Fitting a nanobody to a DM2 domain

The binding site on this DM2 domain-containing protein from Vitrella brassicaformis mixes aromatic and aliphatic side chains with lysines and arginines, mostly on helices. A binder has to cover the oily surface while leaving the nearby charges access to water or a polar partner. All structures and binding effects here are computational predictions, with no experimental measurements behind them.

Target sequence: MAAAAAAKKVGGLHKAMQLSPALASFMGRKQASRIDVNKAIWAHIKQNNLQKEKELRTILPDAQLKPLLSDREELNMFELPRELNKHFTKLPEADK

Starting nanobody: QVQLQESGGGLVQAGGSLRLSCAASGRTSSLYAVGWFRQAPGKEREFVAAVNLIIDSTYYADSVKGRFTISRDNAKNTVFLQMNSLKPEDTAVYYCAGVTITDDDNVPAGRIYWGKGTQVTVSS

Here is the predicted structure of the unmutated complex.
């Protein structure tokens, strides 16, 4: 119910996108929405304790995340969407 | 595509409180995170506080922990910074910043949107 109202406002964040080979390997599938990818990335960050001690907005990518994040040793959480955007391509638009 | 407008700045005595507001308009549902930064004359802009909208977590600079609280009202697309126990060193222009996730070609993912800033002055 609440998701339906949100979908009327922003369908694009829930739209399936083609994933780069690296992101597809991380996600375990070839397509996903931007919001699903961001949730999965943050779940991985939390599960593996990839935030800098006493500076939790700083991410310390592990071997699984580095291919997605330009092999950075460290990045600010505000930089994450720009880095991840490199891994999305629009799917061919189908007439519906 | 996202516009941010700060308000609530002003002059306050040391030990006092102010509440800043950041009203967001436009494609606000594309926001990934909203934060507050500040800049005193002659200094670099520094991080103050942020909220991650994906996981509902909050973050604070060490200099403001325990004194400042970031919160939001989703119904009004507004983020607040409650600033308590203010000190003269908190004097600065405070900026709201928003970062987006979007698949709209006209609103790139990771675009940072800045407000115009609001002056906070804490006198002794």
């Amino acid at each position: 119910m609440a998701a339906a109202a949100a979908a009327k406002k922003v369908g694009g964040l829930h739209k399936a996108m083609q994933l780069s080979p690296a992101l597809a390997s991380f996600m375990g599938r070839k397509q996903a929405s931007r919001i699903d990818v961001n949730k999965a990335i943050w779940a991985h960050i939390k599960q593996n304790n990839l935030q800098k001690e006493k500076e939790l907005r700083t991410i310390l990518p592990d071997a699984q995340l580095k291919p997605l994040l330009s092999d950075r040793e460290e990045l600010n959480m505000f930089e994450l969407p720009r880095e991840l955007n490199k891994h999305f391509t629009k799917l061919p638009e189908a007439d519906k | 595509q996202v516009q941010l407008q700060e308000s609530g700045g002003g002059l306050v005595q040391a030990g006092g409180s102010l509440r800043l507001s950041c009203a967001a308009s436009g494609r606000t549902s594309s926001l990934y995170a909203v934060g507050w930064f500040r800049q005193a004359p002659g200094k670099e802009r520094e991080f103050v506080a942020a909220v991650n909208l994906i996981i509902d977590s909050t973050y604070y600079a060490d200099s403001v922990k325990g004194r400042f609280t970031i919160s939001r009202d989703n119904a009004k697309n507004t983020v607040f910074l409650q600033m308590n126990s203010l000190k003269p060193e908190d004097t600065a222009v405070y900026y709201c910043a928003g970062v987006t996730i979007t698949d709209d070609d006209n609103v790139p993912a990771g675009r940072i949107y800045w407000g115009k800033g609001t002056q906070v002055t804490v006198s002794s």

Residues are numbered sequentially along each chain, without an antibody scheme. Substitutions are always in the binder, and each design is made from and compared with the running best, initially the starting nanobody.

Design 1. The binder's Ile54, in CDR2, rests against the target's Lys39. Could I54W cost the binder some of its grip?

Prediction: Yes, the grip loosens. Trp54 lies against the target's Leu13, Ile35 and Asn38, while the binder's Tyr32 loses its packing against target Met77. The bulky indole may gain its contacts by unsettling the fit elsewhere.

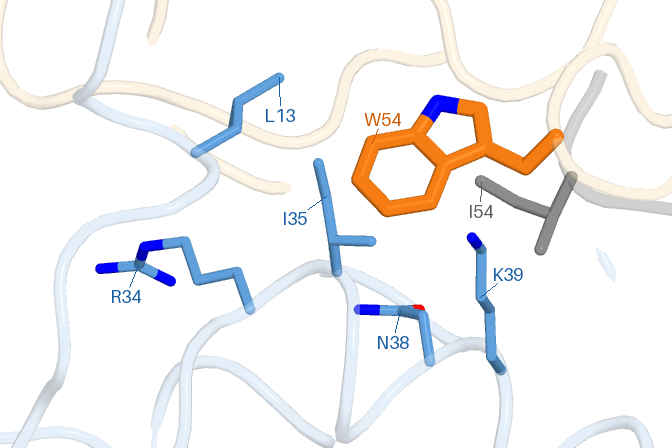
I54W near target Leu13, Ile35, Asn38 and Lys39, with the old side chain gray, the new one orange and target residues blue. Dashes in these pictures mark polar contacts in a single prediction; the text follows the consensus of the predictions, so the two can differ.

Design 2. Tyr32 in CDR1 hydrogen-bonds to the target's Trp42 and the backbone of Met77, and lies against Met77 and Pro81. Val99 in CDR3 touches target Phe78. Does combining Y32V and V99M weaken binding?

Prediction: Yes, greatly. Met99 reaches Phe78 and Pro81, but Val32 only grazes Pro81 and has no hydroxyl for hydrogen bonding. Losing the tyrosine is the likely cause, though neither substitution is tested alone.

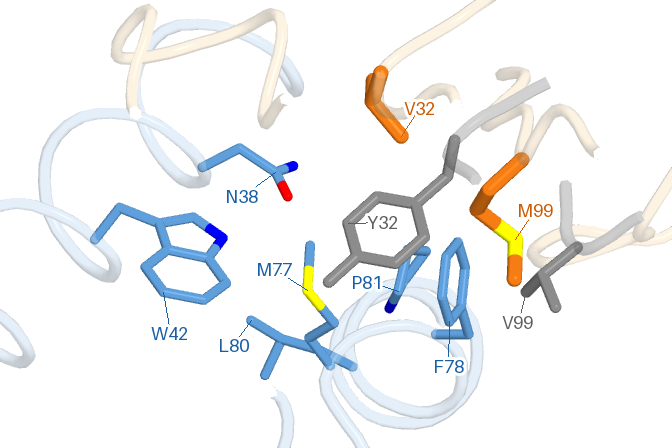
Y32V and V99M with target Trp42, Met77, Phe78 and Pro81.

Design 3. Ile55 in CDR2 leans on the target's Trp42. How does I55Y alter the interaction?

Prediction: It leaves the interaction essentially unaltered. Tyr55 keeps Trp42 and extends to target Ala43 and Lys46. There seems to be room for a ring but little reward for it, and Ile55 stays.

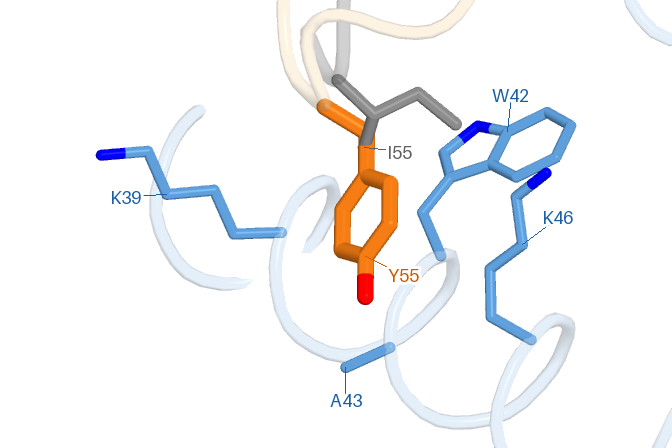
I55Y beside target Trp42, Ala43 and Lys46.

Design 4. Ile101 in CDR3 sits against the target's Leu13 and Arg34. Hypothetically, would I101R make this binder worse or better?

Prediction: Much worse. Arg101 keeps only Leu13, and the binder's Tyr32 loses its packing against target Met77. A positive charge probably suits neither the oily leucine nor the like-charged Arg34.

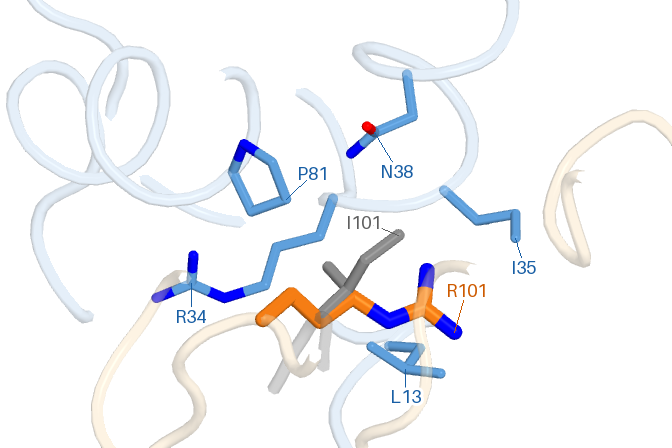
I101R among target Leu13, Arg34, Ile35 and Asn38.

Design 5. Ile54 touches the target's Lys39, and Asp105 in CDR3 forms a salt bridge with target Lys90. What do I54W and D105N together do to complex formation?

Prediction: Complex formation is strongly disfavoured. Trp54 again meets Leu13, Ile35 and Asn38, and neutral Asn105 scarcely reaches Lys90. The binder's Ser57 gains a hydrogen bond to target Lys46, but Tyr32 loses both its packing and its hydrogen bond with target Met77. The drop exceeds that of I54W alone, suggesting that removing the salt bridge adds a cost.

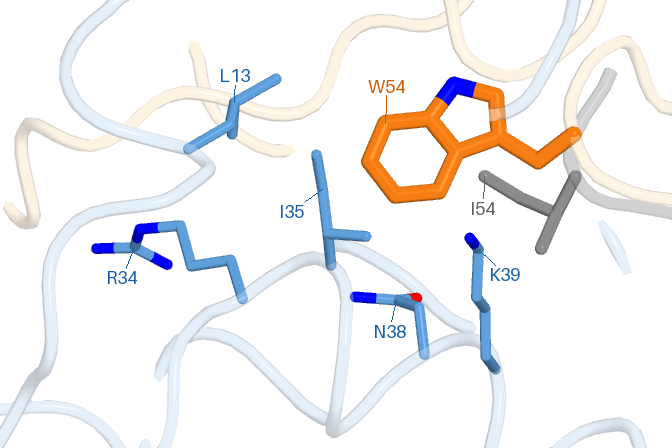
I54W near target Leu13, Ile35, Asn38 and Lys39.

Design 6. Ala33 in CDR1 touches the target's Phe78, and Tyr59 in CDR2 covers target Leu56, Arg57 and Met77. Does the variant with A33G and Y59L weaken or strengthen the association?

Prediction: It does neither, and is not kept. Leu59 covers the same residues, while Gly33 hardly meets Phe78. The binder's Tyr32 takes up contact with Phe78 as framework Phe37 loses it, and Ile54 gains target Trp42. These small exchanges may cancel out.

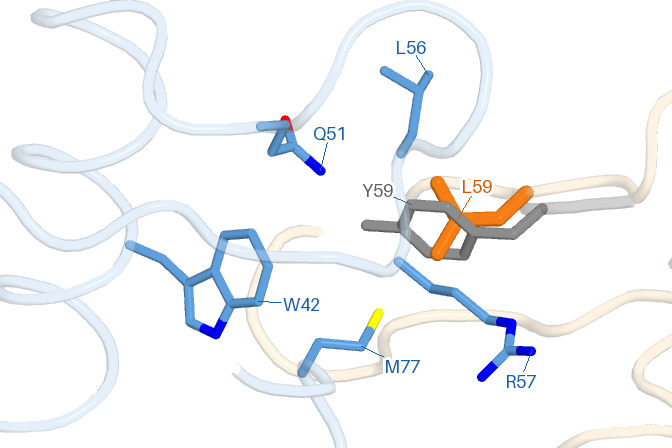
Y59L with target Leu56, Arg57 and Met77.

Design 7. In CDR3, the backbone of Thr102 hydrogen-bonds to the target's Arg34, and Gly110 brushes target Pro81 and Arg82. Could T102Y with G110Y cost the binder some grip?

Prediction: Yes, the grip loosens. Tyr110 lies against Pro81 and Arg82 and hydrogen-bonds to the target's Phe78 backbone, while Tyr102 trades the Arg34 bond for contact with target Gly12. The binder's Tyr32 loses its hold on Met77, and Ala109 leaves target Asn85. Either ring could be displacing better contacts.

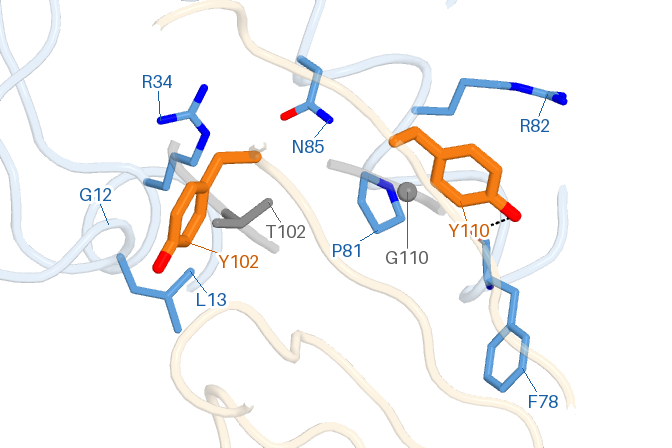
G110Y and T102Y with target Gly12, Arg34, Phe78, Pro81 and Arg82.

Design 8. Also in CDR3, Ala109 touches the target's Asn85, and Ile112 just skims target Arg82. Does pairing A109P with I112T weaken binding?

Prediction: No, it strengthens it, and this becomes the running best. Pro109 keeps Asn85, and Thr112 has no lasting target contact. The binder shifts, with Thr102 settling against target Arg34 and Phe37 leaving target Phe78. Proline may stiffen the loop, or threonine may suit an exposed position, but their effects cannot be separated here.

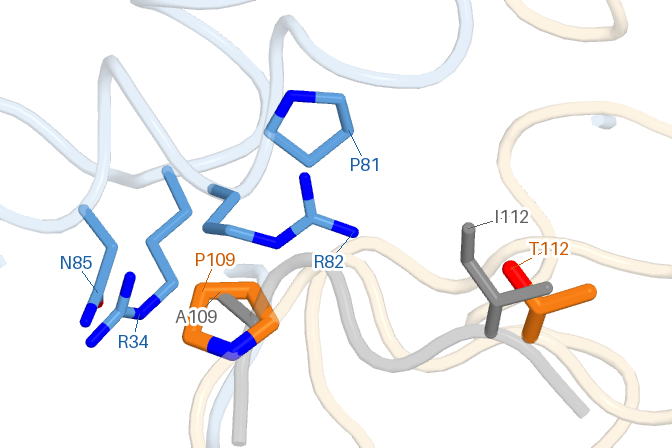
A109P and I112T near target Pro81, Arg82 and Asn85.

Design 9. Ser29 in CDR1 now makes only glancing contact with the target's Leu13. How does S29F alter the interaction?

Prediction: The interaction is enhanced, and S29F joins the running best. Phe29 itself makes no persistent contact with the target. Elsewhere, the binder's Tyr32 gains target Leu80 and Ile54 gains Asn38, while Thr102 loses its packing against Arg34. Any benefit is probably indirect, perhaps through the shape of CDR1.

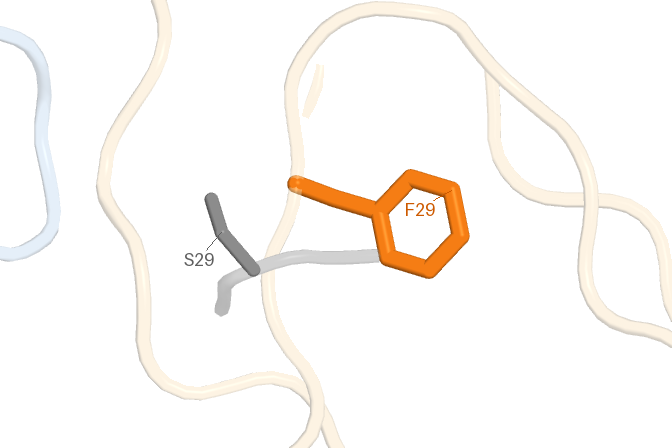
S29F, with the old binder laid onto the new pose and no target residue close enough to draw.

Design 10. Ile54 now nestles against the target's Asn38, Lys39 and Trp42. Would I54W make this version of the binder worse or better?

Prediction: Much worse. Trp54 meets Ile35 and Asn38 but gives up Lys39 and Trp42. The binder's Phe29, Phe37 and Ile101 gain contacts, yet Ser30 leaves target Leu13 and Tyr32 loses its hold on target Met77. The new contacts apparently cannot repay the disturbance.

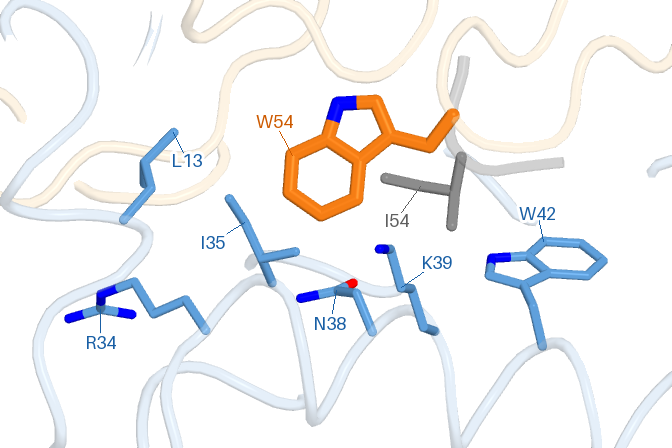
I54W beside target Ile35, Asn38, Lys39 and Trp42.

Design 11. Asn52 in CDR2 lies against the target's Trp42 and Met77. What does N52I do to complex formation?

Prediction: Complex formation is favoured, and N52I is carried forward. Ile52 keeps both neighbours and adds target Phe78, so a hydrocarbon probably suits this oily patch better than an amide that must shed water. The binder's Phe37 regains Phe78, and Ser57 and Tyr59 form hydrogen bonds to target Lys46 and Gln51, respectively. Tyr32 gives up packing against Trp42 and Leu80, and Ile54 leaves Lys39.

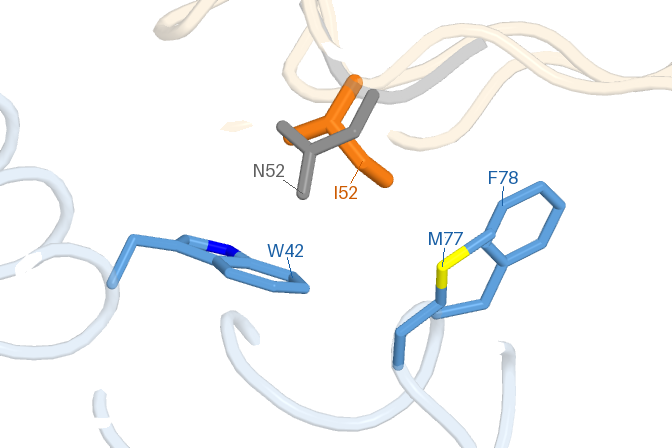
N52I with target Trp42, Met77 and Phe78.

Design 12. Gly110 sits lightly beside the target's Pro81 and Arg82. Does the G110Q variant weaken or strengthen the association?

Prediction: It weakens it. Gln110 presses against both residues, but the binder shifts and its Phe37 loses target Phe78. As with the tyrosine tried here, a side chain may push the partners out of alignment.

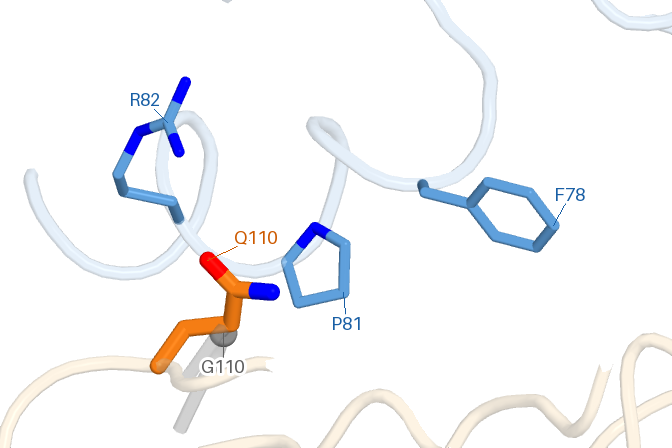
G110Q near target Phe78, Pro81 and Arg82.

Design 13. The methyl group of Ala33 rests on the target's Phe78. Could A33S cost the binder some grip?

Prediction: Yes, the grip loosens sharply. No reliable bound arrangement emerges, so there are no contacts to interpret. Burying a hydroxyl against an aromatic ring without a hydrogen-bond partner is one possible cause.

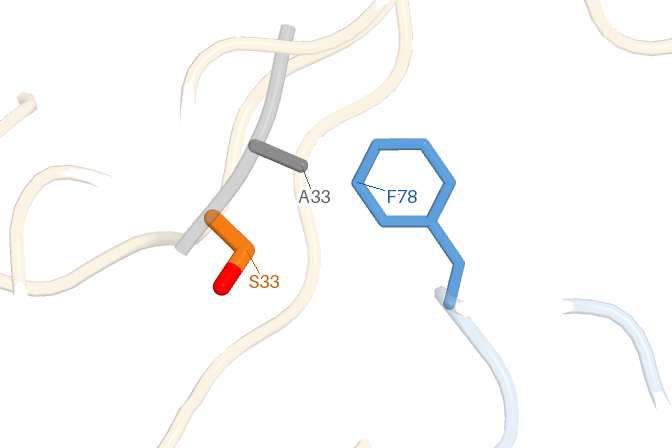
A33S beside target Phe78.

Design 14. Asp104 in CDR3 only grazes the target's Gly11 and Gly12. Does D104L weaken binding?

Prediction: No, binding looks unaffected. Leu104 finds no regular partner on the target, so this position probably faces mostly solvent. Asp104 stays.

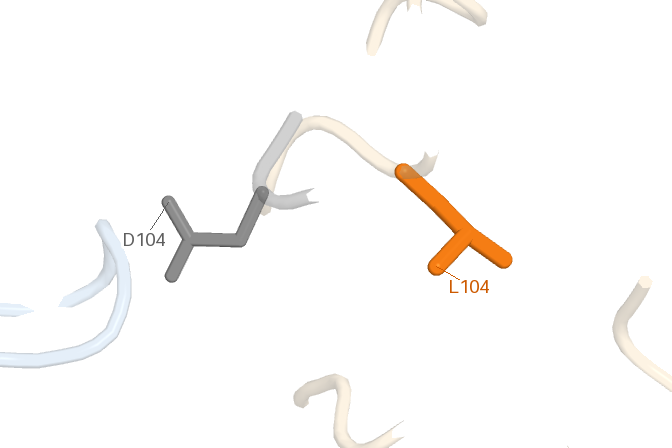
D104L, with the old binder laid onto the new pose and no target residue near enough to show.

Design 15. With Ile52 in place, Ile54 touches the target's Ile35 and Asn38. How does I54W alter the interaction now?

Prediction: The interaction is greatly diminished. Trp54 keeps both contacts and adds target Leu13, but the binder's Phe37 and Ile52 both lose target Phe78. Once more, the indole seems to be accommodated at the expense of the hydrophobic centre.

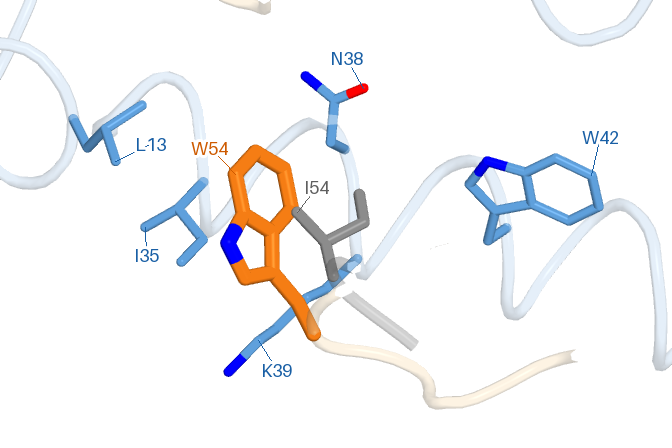
I54W with target Leu13, Ile35 and Asn38.

Design 16. Pro109 lies against the target's Asn85. Hypothetically, would P109Q make the binder worse or better?

Prediction: Neither, and Pro109 is retained. Gln109 keeps Asn85 and also reaches target Arg34. The proline ring therefore appears dispensable in this background, which casts doubt on loop stiffening as the explanation for design 8.

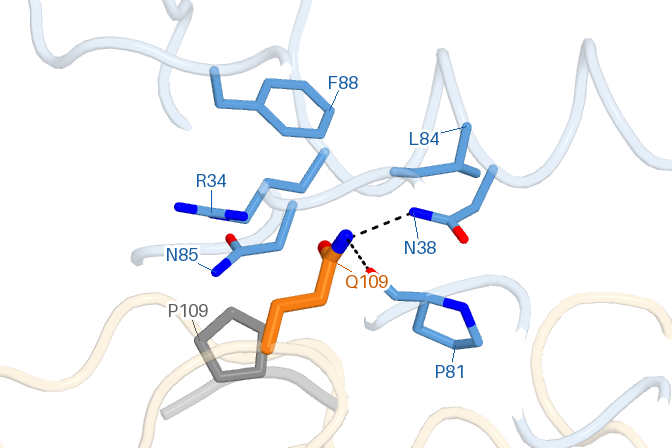
P109Q near target Arg34, Pro81 and Asn85.

Design 17. Ala33 still touches the target's Phe78. What does A33F do to complex formation?

Prediction: Complex formation is strongly disfavoured. Phe33 meets Phe78, but the binder's Val99 loses its contact with that ring. The space probably cannot hold so large a side chain, even a nonpolar one.

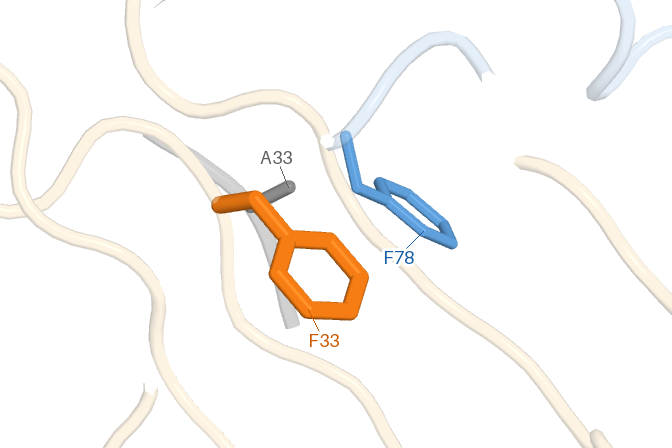
A33F beside target Phe78.

The overall best is design 11, which carries S29F, N52I, A109P and I112T. It is predicted to bind far better than the starting nanobody, and its interface is modelled with confidence.

Final sequence: QVQLQESGGGLVQAGGSLRLSCAASGRTFSLYAVGWFRQAPGKEREFVAAVILIIDSTYYADSVKGRFTISRDNAKNTVFLQMNSLKPEDTAVYYCAGVTITDDDNVPPGRTYWGKGTQVTVSS

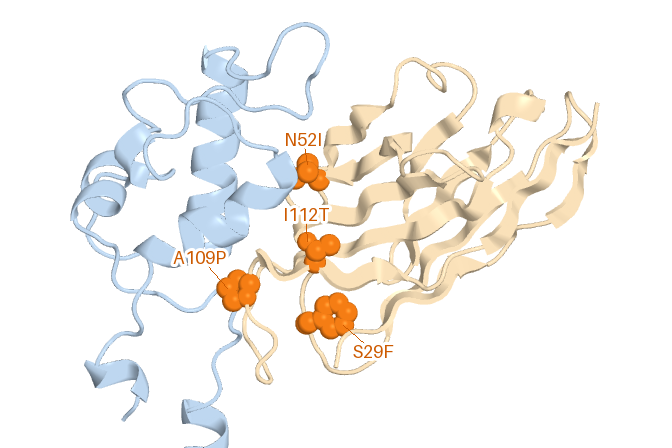
The whole final complex, with the target pale blue, the binder pale orange and the side chains that differ from the start as orange spheres.

What does this target want from a binder? The predictions favour a close nonpolar fit around the target's Trp42, Met77 and Phe78. The binder's Ala33, Phe37, Ala50, Ile52 and Val99 surround Phe78, with isoleucine preferred to asparagine at 52 and position 33 best kept small and nonpolar. Tyr32 supplies both a ring and hydrogen bonds, to Trp42 and the Met77 backbone, and several poorer designs disturb its hold on Met77. Medium-sized aliphatic side chains suit binder positions 54 and 101, facing target Ile35 and Asn38.

Around this centre, the binder's Ser57 and Tyr59 hydrogen-bond to target Lys46, Tyr59 also bonds to Gln51, and Asp103 pairs with Arg34. Binder positions 55, 104 and 109 tolerate the replacements tried, while Phe29 appears to help indirectly. The predictions argue against tryptophan at 54, arginine at 101, serine or phenylalanine at 33, and probably against replacing Tyr32 or Gly110. Extra contacts from a larger side chain tend to be a poor trade when they loosen the fit around the target's Met77 and Phe78.